Biochemist: The target is a bacterial AlpA family transcriptional regulator: MARTLHFNQSNPIPGTGFLRLAQIVGDVKQEIPPLLPISKTAWYNGVKSGIYPKPIQLNPRTTVYKVEDIKALIERLSSQQA

The starting nanobody, numbered sequentially along its chain, is: QVQLQESGGGLVQAGGSLRLSCAASGRTSSIRIMGWFRQAPGKEREFVAAILLWLGVTKYVDSVKGRFTISRDNSKNTVYLEMNSLKPEDTAVYYCGATRRPIILPVRESDYDYWGQGTQVTVSS

Predicted complex (target, then binder):
């Protein structure tokens, strides 16, 4: 079978239904392009204020976000554009 | 670079259905958004629908909501526009557009960097 090519080869869809912060705001070191043009600091402030989804803490070093919550955020942000 | 090829246009009676396809080739791995625009004679090219290829989030112009569905098959580098309940006012050349830019579901023609040649959709009464 020929190898399947994906449009976004550097940021594959996670099989677990969760995203890490780097998959949302990007990470230059890991070569992960940003999904949203939001700095890490702005993201955390938005989570604190409630405009961005709350994370799930899997362990002390691993914070994740539900894919469905991120999809809903993108839908909301796109509807606010002029 | 990126080449986009639309197909699936044609003549259909009002109330009918068509499915458009847009195949992307070339350097496609970092394309983020693909979308459909249309241009009726004497009018500006207008936004129809867009899809974020990674997560499948979509956006539609109000006039097509509930009638048109954009979808993608990332393994084939292809997006589709399923058009149902077609009306004569849907008659236009339909263009596929793509962008690598980190813009959230862009609706303006100037936000898209790559374009196909277009496919004609004609809806007769």
């Amino acid at each position: 079978m020929a190898r399947t090519l994906h449009f976004n080869q550097s940021n594959p869809i996670p099989g677990t239904g969760f995203l890490r912060l780097a998959q949302i705001v990007g990470d230059v070191k890991q070569e992960i392009p940003p999904l949203l043009p939001i700095s890490k600091t702005a993201w955390y402030n938005g989570v604190k204020s409630g405009i961005y989804p709350k994370p799930i803490q899997l362990n002390p070093r691993t914070t994740v976000y539900k894919v469905e919550d991120i999809k809903a955020l993108i839908e909301r942000l796109s509807s606010q554009q002029a | 670079q990126v080449q986009l090829q639309e197909s699936g246009g044609g003549l259909v009676q009002a109330g009918g259905s068509l499915r458009l396809s847009c195949a992307a080739s070339g350097r496609t791995s970092s394309i983020r958004i693909m979308g459909w625009f249309r241009q009726a004679p004497g009018k500006e090219r207008e936004f129809v629908a867009a899809i974020l290829l990674w997560l499948g989030v979509t956006k539609y112009v109000d006039s097509v909501k509930g009638r048109f569905t954009i979808s993608r098959d990332n393994s084939k580098n292809t997006v589709y526009l399923e058009m149902n309940s077609l009306k004569p006012e849907d008659t236009a050349v339909y263009y596929c557009g793509a962008t690598r830019r980190p813009i959230i579901l862009p609706v303006r023609e100037s936000d898209y960097d790559y374009w196909g040649q277009g496919t004609q959709v004609t809806v007769s009464s």

Structural biologist: All structures, and all verdicts on whether binding rises, falls or holds, are computed rather than measured.

Biochemist: What happens with the binder edits Ser29 to Arg, Val57 to Met, Pro102 to Val and Leu105 to Asp?

Structural biologist: A large predicted loss. In the starting design, our baseline, CDR2's Val57 rests against the target's helical Lys71, Ile74 and Glu75. Methionine may be too long there, but the variant cannot be placed reliably, and any edit could be responsible.

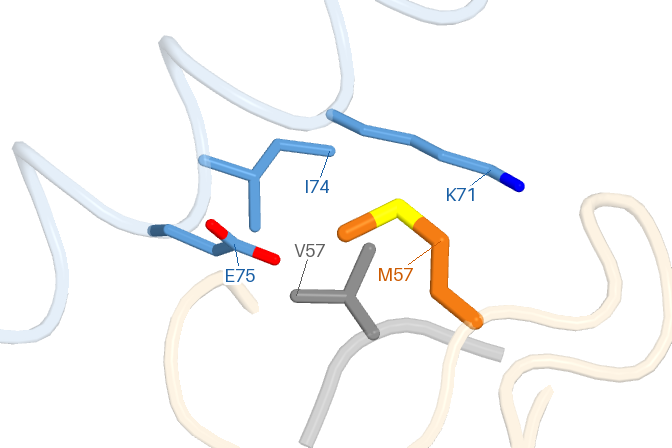
Val57 to Met beside target Lys71, Ile74 and Glu75, with the old side chain gray, the new orange and target residues blue. These views use one predicted model apiece and draw its polar contacts as dashes; a bond that most other predictions lack is treated as absent in the text.

Biochemist: And Val57 to Leu with Lys59 to His?

Structural biologist: The calculation strongly disfavors it. CDR2's Lys59 hydrogen-bonds to the backbone of target Ser78. Shorter histidine might not reach, though the new arrangement is uncertain.

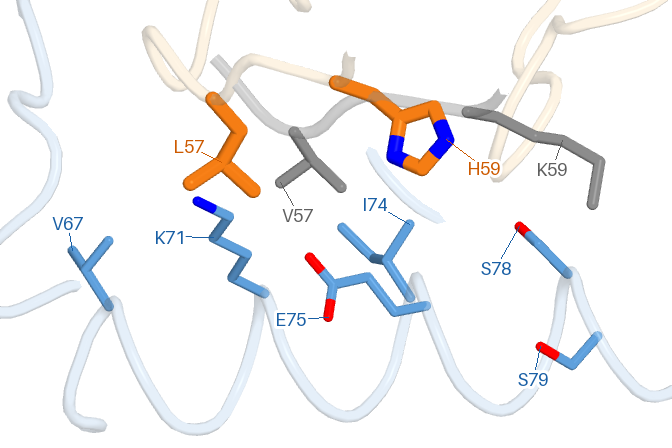
Val57 to Leu and Lys59 to His near target Lys71, Ile74 and Ser78.

Biochemist: What about Ser29 to Gly, Arg32 to Phe, Leu55 to Ala and Leu105 to Ile?

Structural biologist: It is predicted to bind much more weakly, with no dependable structure. Phenylalanine cannot reproduce the hydrogen bond from CDR1's Arg32 to the target's Pro34 backbone, and alanine offers target Lys71 less surface than Leu55 does. Either might matter.

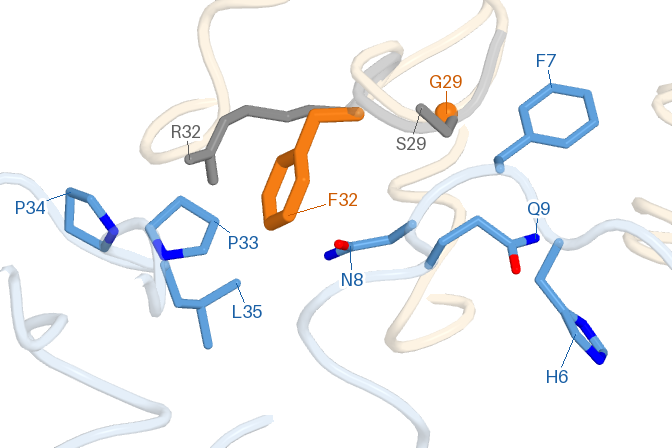
Ser29 to Gly and Arg32 to Phe, overlaid on the baseline pose, near target Asn8 and Pro34.

Biochemist: Trp54 to Ile, Val57 to Ile and Pro102 to Val?

Structural biologist: Another large predicted loss. CDR2's Trp54 contacts target Pro12, Ile13, Leu19 and Leu35 and hydrogen-bonds to the Asn11 backbone. Isoleucine lacks that reach and donor, a possible cause, although the variant's placement is unresolved.

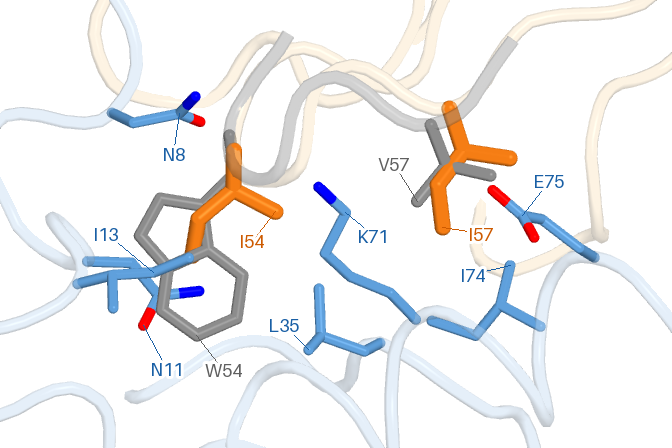
Trp54 to Ile and Val57 to Ile near target Asn11, Ile13, Leu35 and Ile74.

Biochemist: How does Ser29 to Leu with Leu105 to Trp fare?

Structural biologist: It is disfavored by the calculation. Ser29 shares a backbone hydrogen bond with target Asn8, while CDR3's Leu105 lies against target Ser78. Extra bulk may crowd either site, but no trustworthy structure shows this.

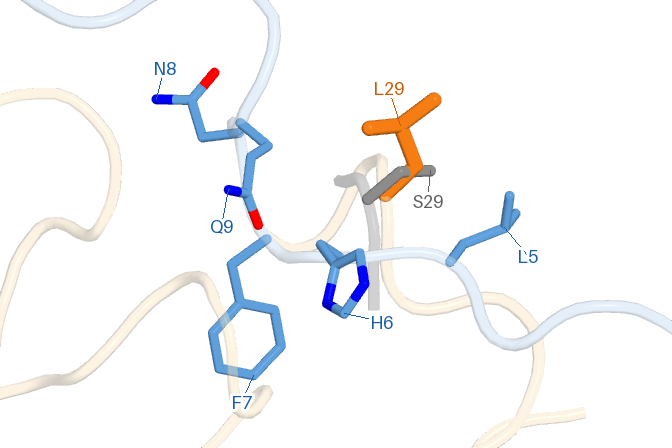
Ser29 to Leu beside target Phe7, Asn8 and Gln9.

Biochemist: And Arg32 to Leu, Trp54 to Arg and Thr99 to Val?

Structural biologist: This is predicted to bind more tightly and becomes the baseline. Leu32 trades the hydrogen bond to target Pro34 for nonpolar contact with Pro33. Arg54 lies along target Asn8, Ile13, Pro33 and Leu35 and hydrogen-bonds to the Pro33 backbone. Like tryptophan, arginine combines a sizable surface with a donor, which may suit these loops. Binder Pro102 also settles against target Pro34, while position 99 makes no lasting contact before or after. No edit earns the credit alone.

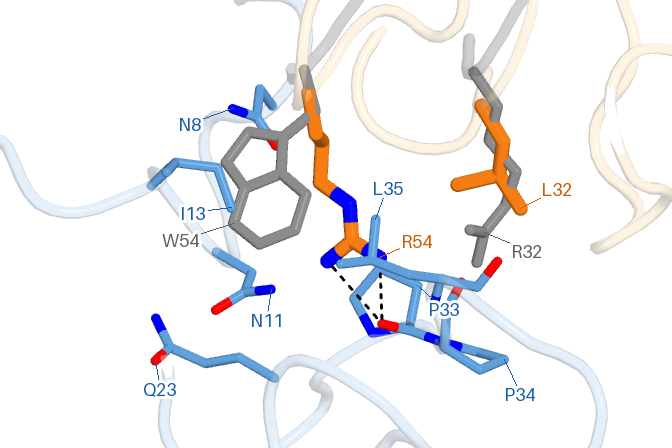
Trp54 to Arg and Arg32 to Leu near target Ile13, Pro33, Pro34 and Leu35.

Biochemist: In CDR3, what about Arg100 to Lys, Ile103 to Leu, Ile104 to Leu and Asp111 to Ser?

Structural biologist: A predicted gain, so all four carry forward. The contacts don't explain it. Positions 100 and 111 have no steady partner, and Leu103 only grazes target Pro37. Leu104 keeps target Pro37 and Leu77 but loses Leu36, Ser78 and a hydrogen bond to Gln81.

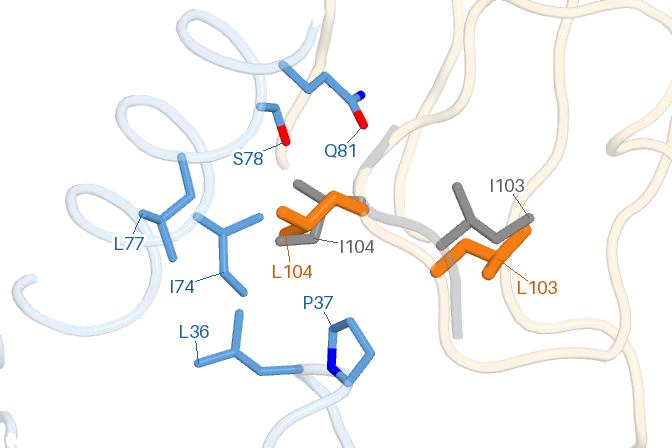
Ile104 to Leu and Ile103 to Leu near target Pro37 and Leu77.

Biochemist: Then Lys59 to Arg with Leu104 to Ile?

Structural biologist: The calculation favors it, making it the baseline. Arg59 keeps lysine's contact and hydrogen bond with target Ser78. Ile104 regains target Leu36 and Ser78, and its backbone bonds to target Gln81 in place of binder Leu105's. Isoleucine's branching may fit better between the target's loop and helix, though arginine could contribute too.

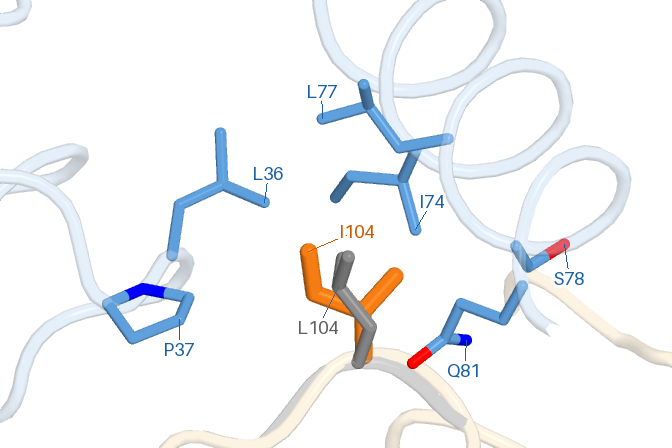
Leu104 to Ile among target Leu36, Pro37, Leu77, Ser78 and Gln81.

Biochemist: Leu53 to Phe, Arg54 to Gly and Ile104 to Leu?

Structural biologist: That variant is predicted to bind more weakly. Position 53 loses target Phe7, as do binder Ala24 and Met34. Gly54 merely brushes the target's loops, and Leu104 loses target Leu36. New contacts from binder Leu52 and Leu55 apparently don't compensate.

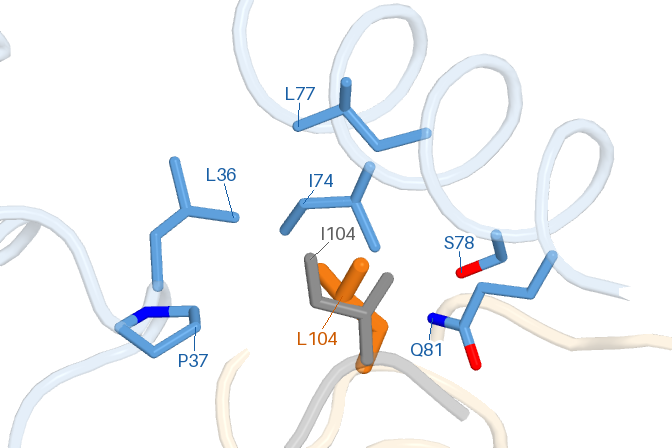
Ile104 to Leu near target Leu77, Ser78 and Gln81.

Biochemist: What of Ser29 to Gln, Arg59 to Ser, Ile104 to Thr and Leu105 to Tyr?

Structural biologist: A large predicted loss, without a reliable placement. Arg59, Ile104 and Leu105 all meet target Ser78, so replacing them together may undo the hold on that helix end.

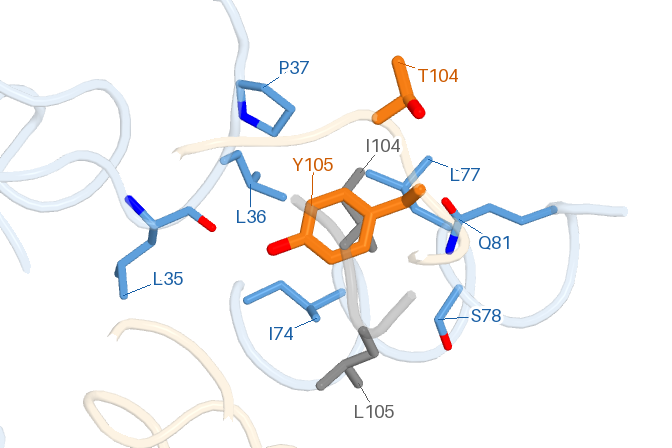
Leu105 to Tyr and Ile104 to Thr, overlaid on the baseline pose, near target Leu77 and Ser78.

Biochemist: And Leu53 to Tyr, Arg54 to Ile and Val57 to Tyr?

Structural biologist: Strongly disfavored by the calculation, and the geometry is uncertain. Isoleucine cannot supply arginine's hydrogen bond to target Pro33, and the tyrosines may be too bulky beside the target's Phe7 and helix.

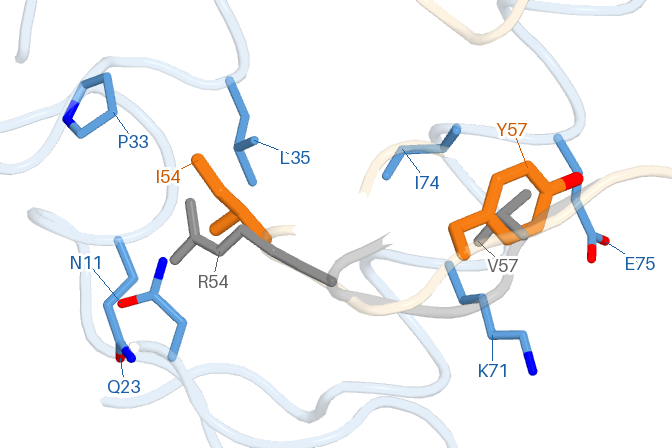
Arg54 to Ile and Val57 to Tyr near target Pro33, Leu35 and Ile74.

Biochemist: How about Leu52 to Gln with Ile104 to Leu?

Structural biologist: Predicted binding is essentially unchanged, so the baseline stays. Either residue at 52 only skims target Leu35 and Ile74. Leu104 gives up target Leu36 but picks up Ile74, while binder Arg59 and Leu105 gain hydrogen bonds, perhaps balancing the exchange.

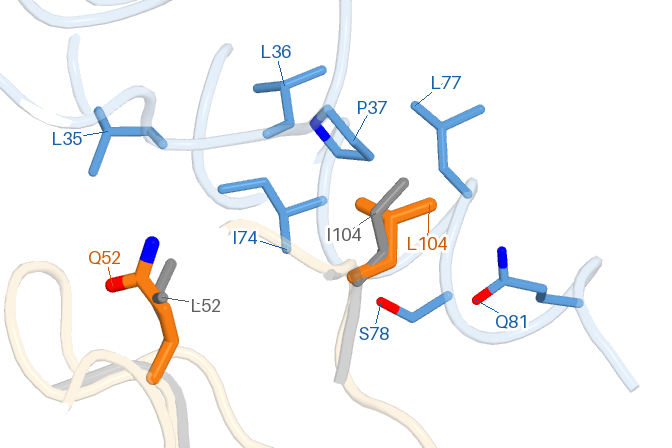
Ile104 to Leu and Leu52 to Gln near target Leu35, Pro37, Ile74 and Leu77.

Biochemist: Ser29 to Lys, Met34 to Pro and Arg59 to Ala?

Structural biologist: Much weaker binding is predicted, with no credible complex. Met34 touches target Phe7, and proline could both remove that contact and distort the binder's strand. Alanine cannot make Arg59's bond to target Ser78.

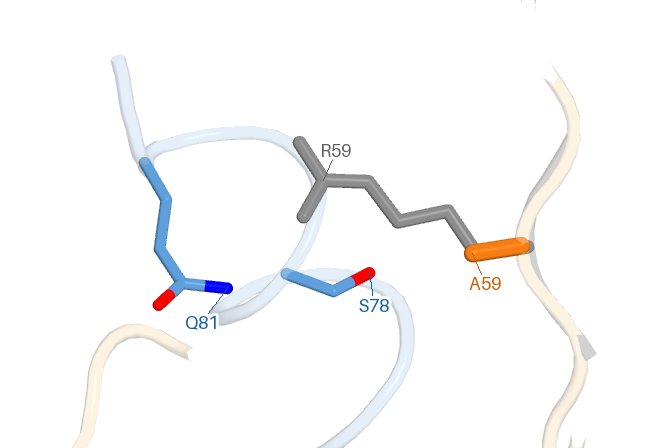
Arg59 to Ala, overlaid on the baseline pose, near target Ser78 and Gln81.

Biochemist: What about Leu52 to Ile, Arg59 to Gln and Val107 to Asn?

Structural biologist: The calculation strongly disfavors it and leaves its position unsettled. Leu52 and Val107 hardly meet the target, so suspicion falls on glutamine's shorter reach toward target Ser78, though that edit isn't isolated.

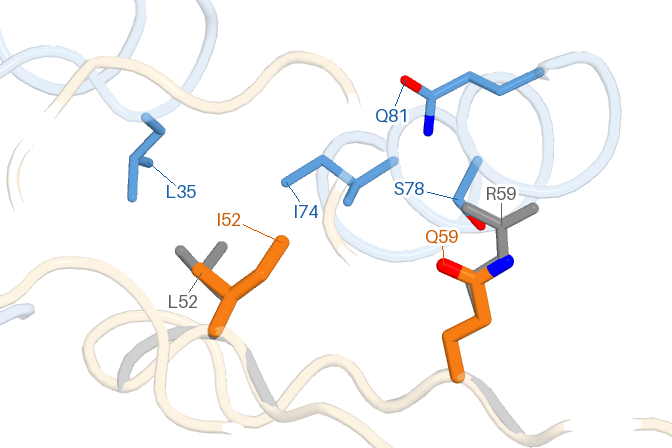
Arg59 to Gln and Leu52 to Ile, overlaid on the baseline pose, near target Leu35, Ile74 and Ser78.

Biochemist: And Leu55 to Phe, Leu105 to Phe and Val107 to Tyr?

Structural biologist: A large predicted loss. Leu55 sits among target Ile13, Leu35 and Lys71, where a rigid ring may not fit. Without a dependable structure, the other two rings remain suspects as well.

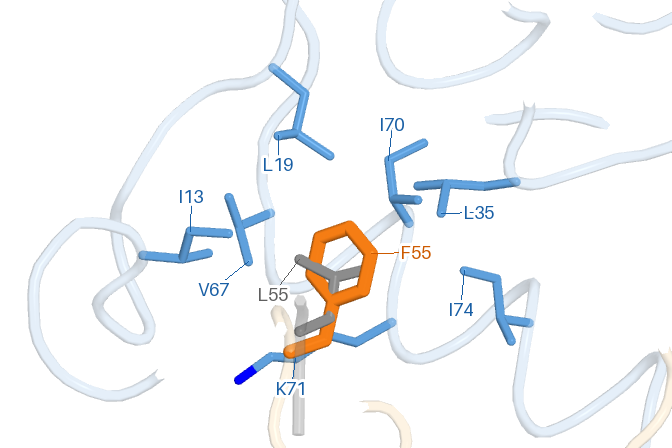
Leu55 to Phe among target Ile13, Leu35 and Lys71.

Biochemist: Leu52 to Ile, Leu55 to Pro and Val57 to Ile?

Structural biologist: It is predicted to bind far more weakly, in no clear orientation. Proline shortens the side chain at 55 and constrains the backbone, possibly reshaping CDR2 where it meets the target's helix.

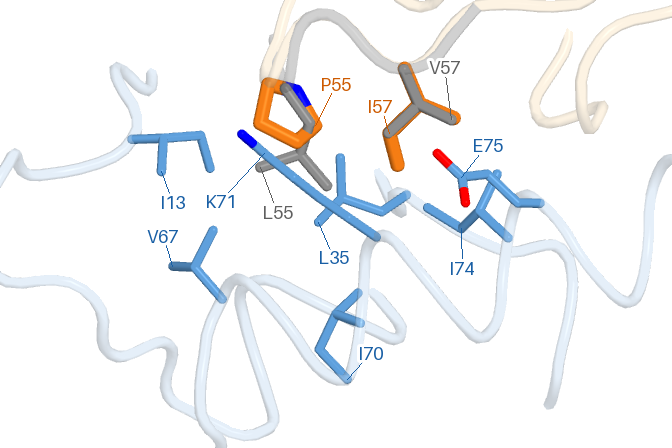
Leu55 to Pro and Val57 to Ile, overlaid on the baseline pose, near target Ile13, Lys71 and Ile74.

Biochemist: How do Leu53 to Ile, Val57 to Leu and Arg59 to Asn fare?

Structural biologist: They are strongly disfavored by the calculation. Ile53 and Leu57 keep their predecessors' partners, but Asn59 scarcely reaches target Ser78 and loses the hydrogen bond. That suggests length matters at 59, without clearing the other edits.

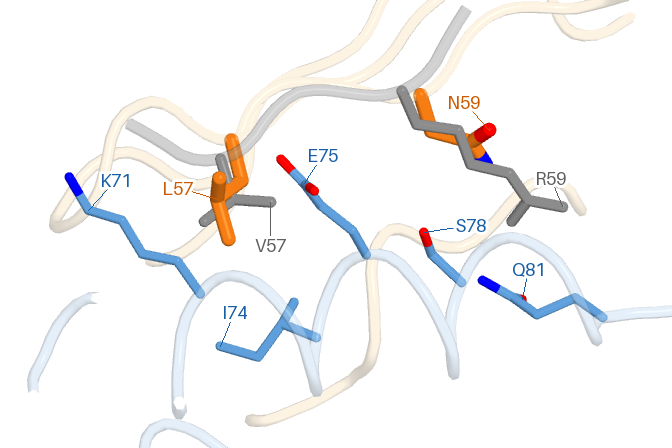
Val57 to Leu and Arg59 to Asn near target Lys71, Ile74 and Ser78.

Biochemist: What about Leu52 to Arg, Arg54 to Leu, Leu55 to Ile and Ile104 to Thr?

Structural biologist: A large predicted loss. Arg52 gains a hydrogen bond to the target's Leu35 backbone, and Ile55 adds target Ile74. However, Leu54 cannot bond to target Pro33, binder Ile31 leaves target Phe7, and the smaller, polar Thr104 loses target Leu36, Pro37 and Leu77. Those losses plausibly outweigh the additions.

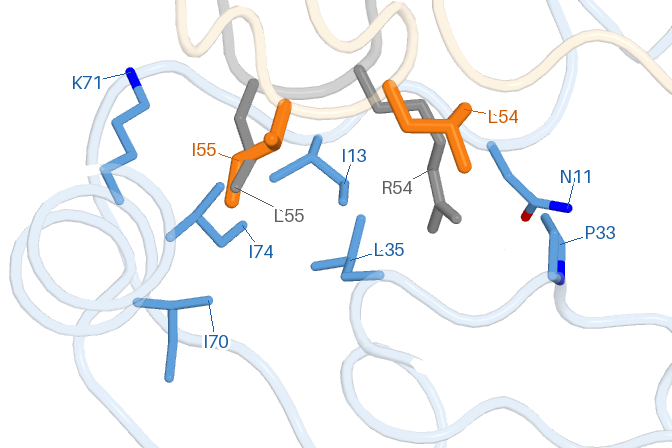
Arg54 to Leu and Leu55 to Ile near target Ile13, Pro33, Leu35 and Lys71.

Biochemist: And Leu32 to Tyr, Arg54 to Lys, Ile104 to Thr and Leu105 to Asn?

Structural biologist: Predicted binding is much weaker. Tyr32 hydrogen-bonds to target Pro34, Lys54 to target Ser10 and Asn11, and Asn105 to target Gln81. Yet Thr104 nearly disengages, Val57 loses target Ile74, and Arg59 loses target Ser78. New polar contacts seem a poor substitute for that hold on the helix.

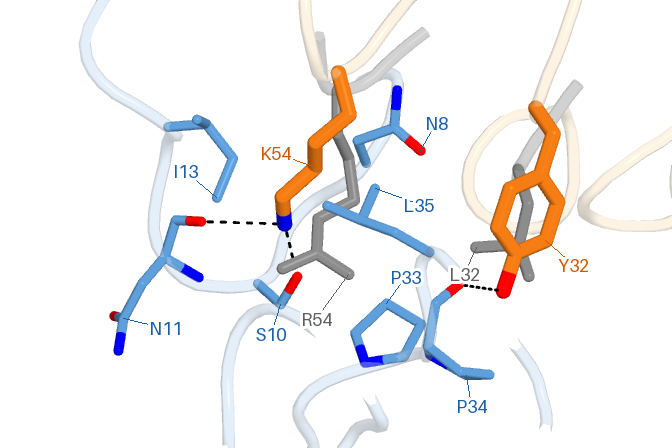
Arg54 to Lys and Leu32 to Tyr near target Ser10, Asn11 and Pro34.

Biochemist: Which design comes out best overall?

Structural biologist: The one carrying Arg32 to Leu, Trp54 to Arg, Lys59 to Arg, Thr99 to Val, Arg100 to Lys, Ile103 to Leu and Asp111 to Ser. It is strongly favored over the start by the calculation, with moderate confidence in its interface. Its sequence is: QVQLQESGGGLVQAGGSLRLSCAASGRTSSILIMGWFRQAPGKEREFVAAILLRLGVTRYVDSVKGRFTISRDNSKNTVYLEMNSLKPEDTAVYYCGAVKRPLILPVRESSYDYWGQGTQVTVSS

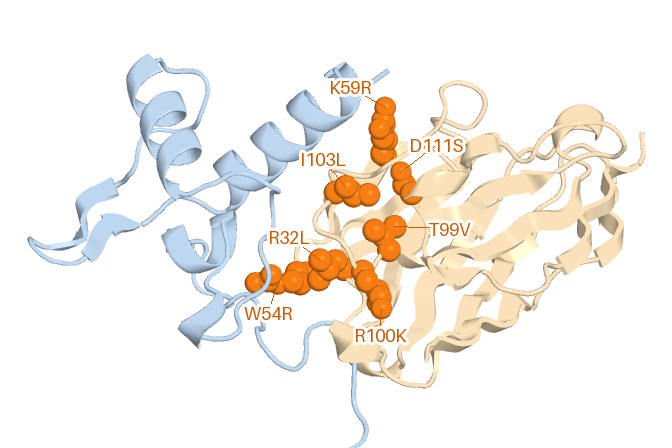
The final complex, with the target pale blue, the binder pale orange and side chains differing from the start as orange spheres.

Biochemist: So what does this target want from a binder?

Structural biologist: The predictions favor nonpolar side chains around target Phe7, supplied by binder Ala24, Ile31, Met34 and Leu53, with Thr28, Ser75 and Asn77 hydrogen-bonding nearby. Against the target's Ile13, Pro33 and Leu35, they favor leucines at 32 and 55 and a long hydrogen-bond donor at 54, here arginine. Along the target's helix, they favor compact Val57, a long basic residue at 59 reaching the target's Ser78 backbone, isoleucine or leucine at 104, and Leu105.

Because the edits come in groups, each preference is an inference. Still, the calculation disfavors variants with shorter residues at 59, larger ones at 57, no side-chain donor at 54, aromatics at 53, 55 or 105, threonine at 104, or proline at 34 or 55.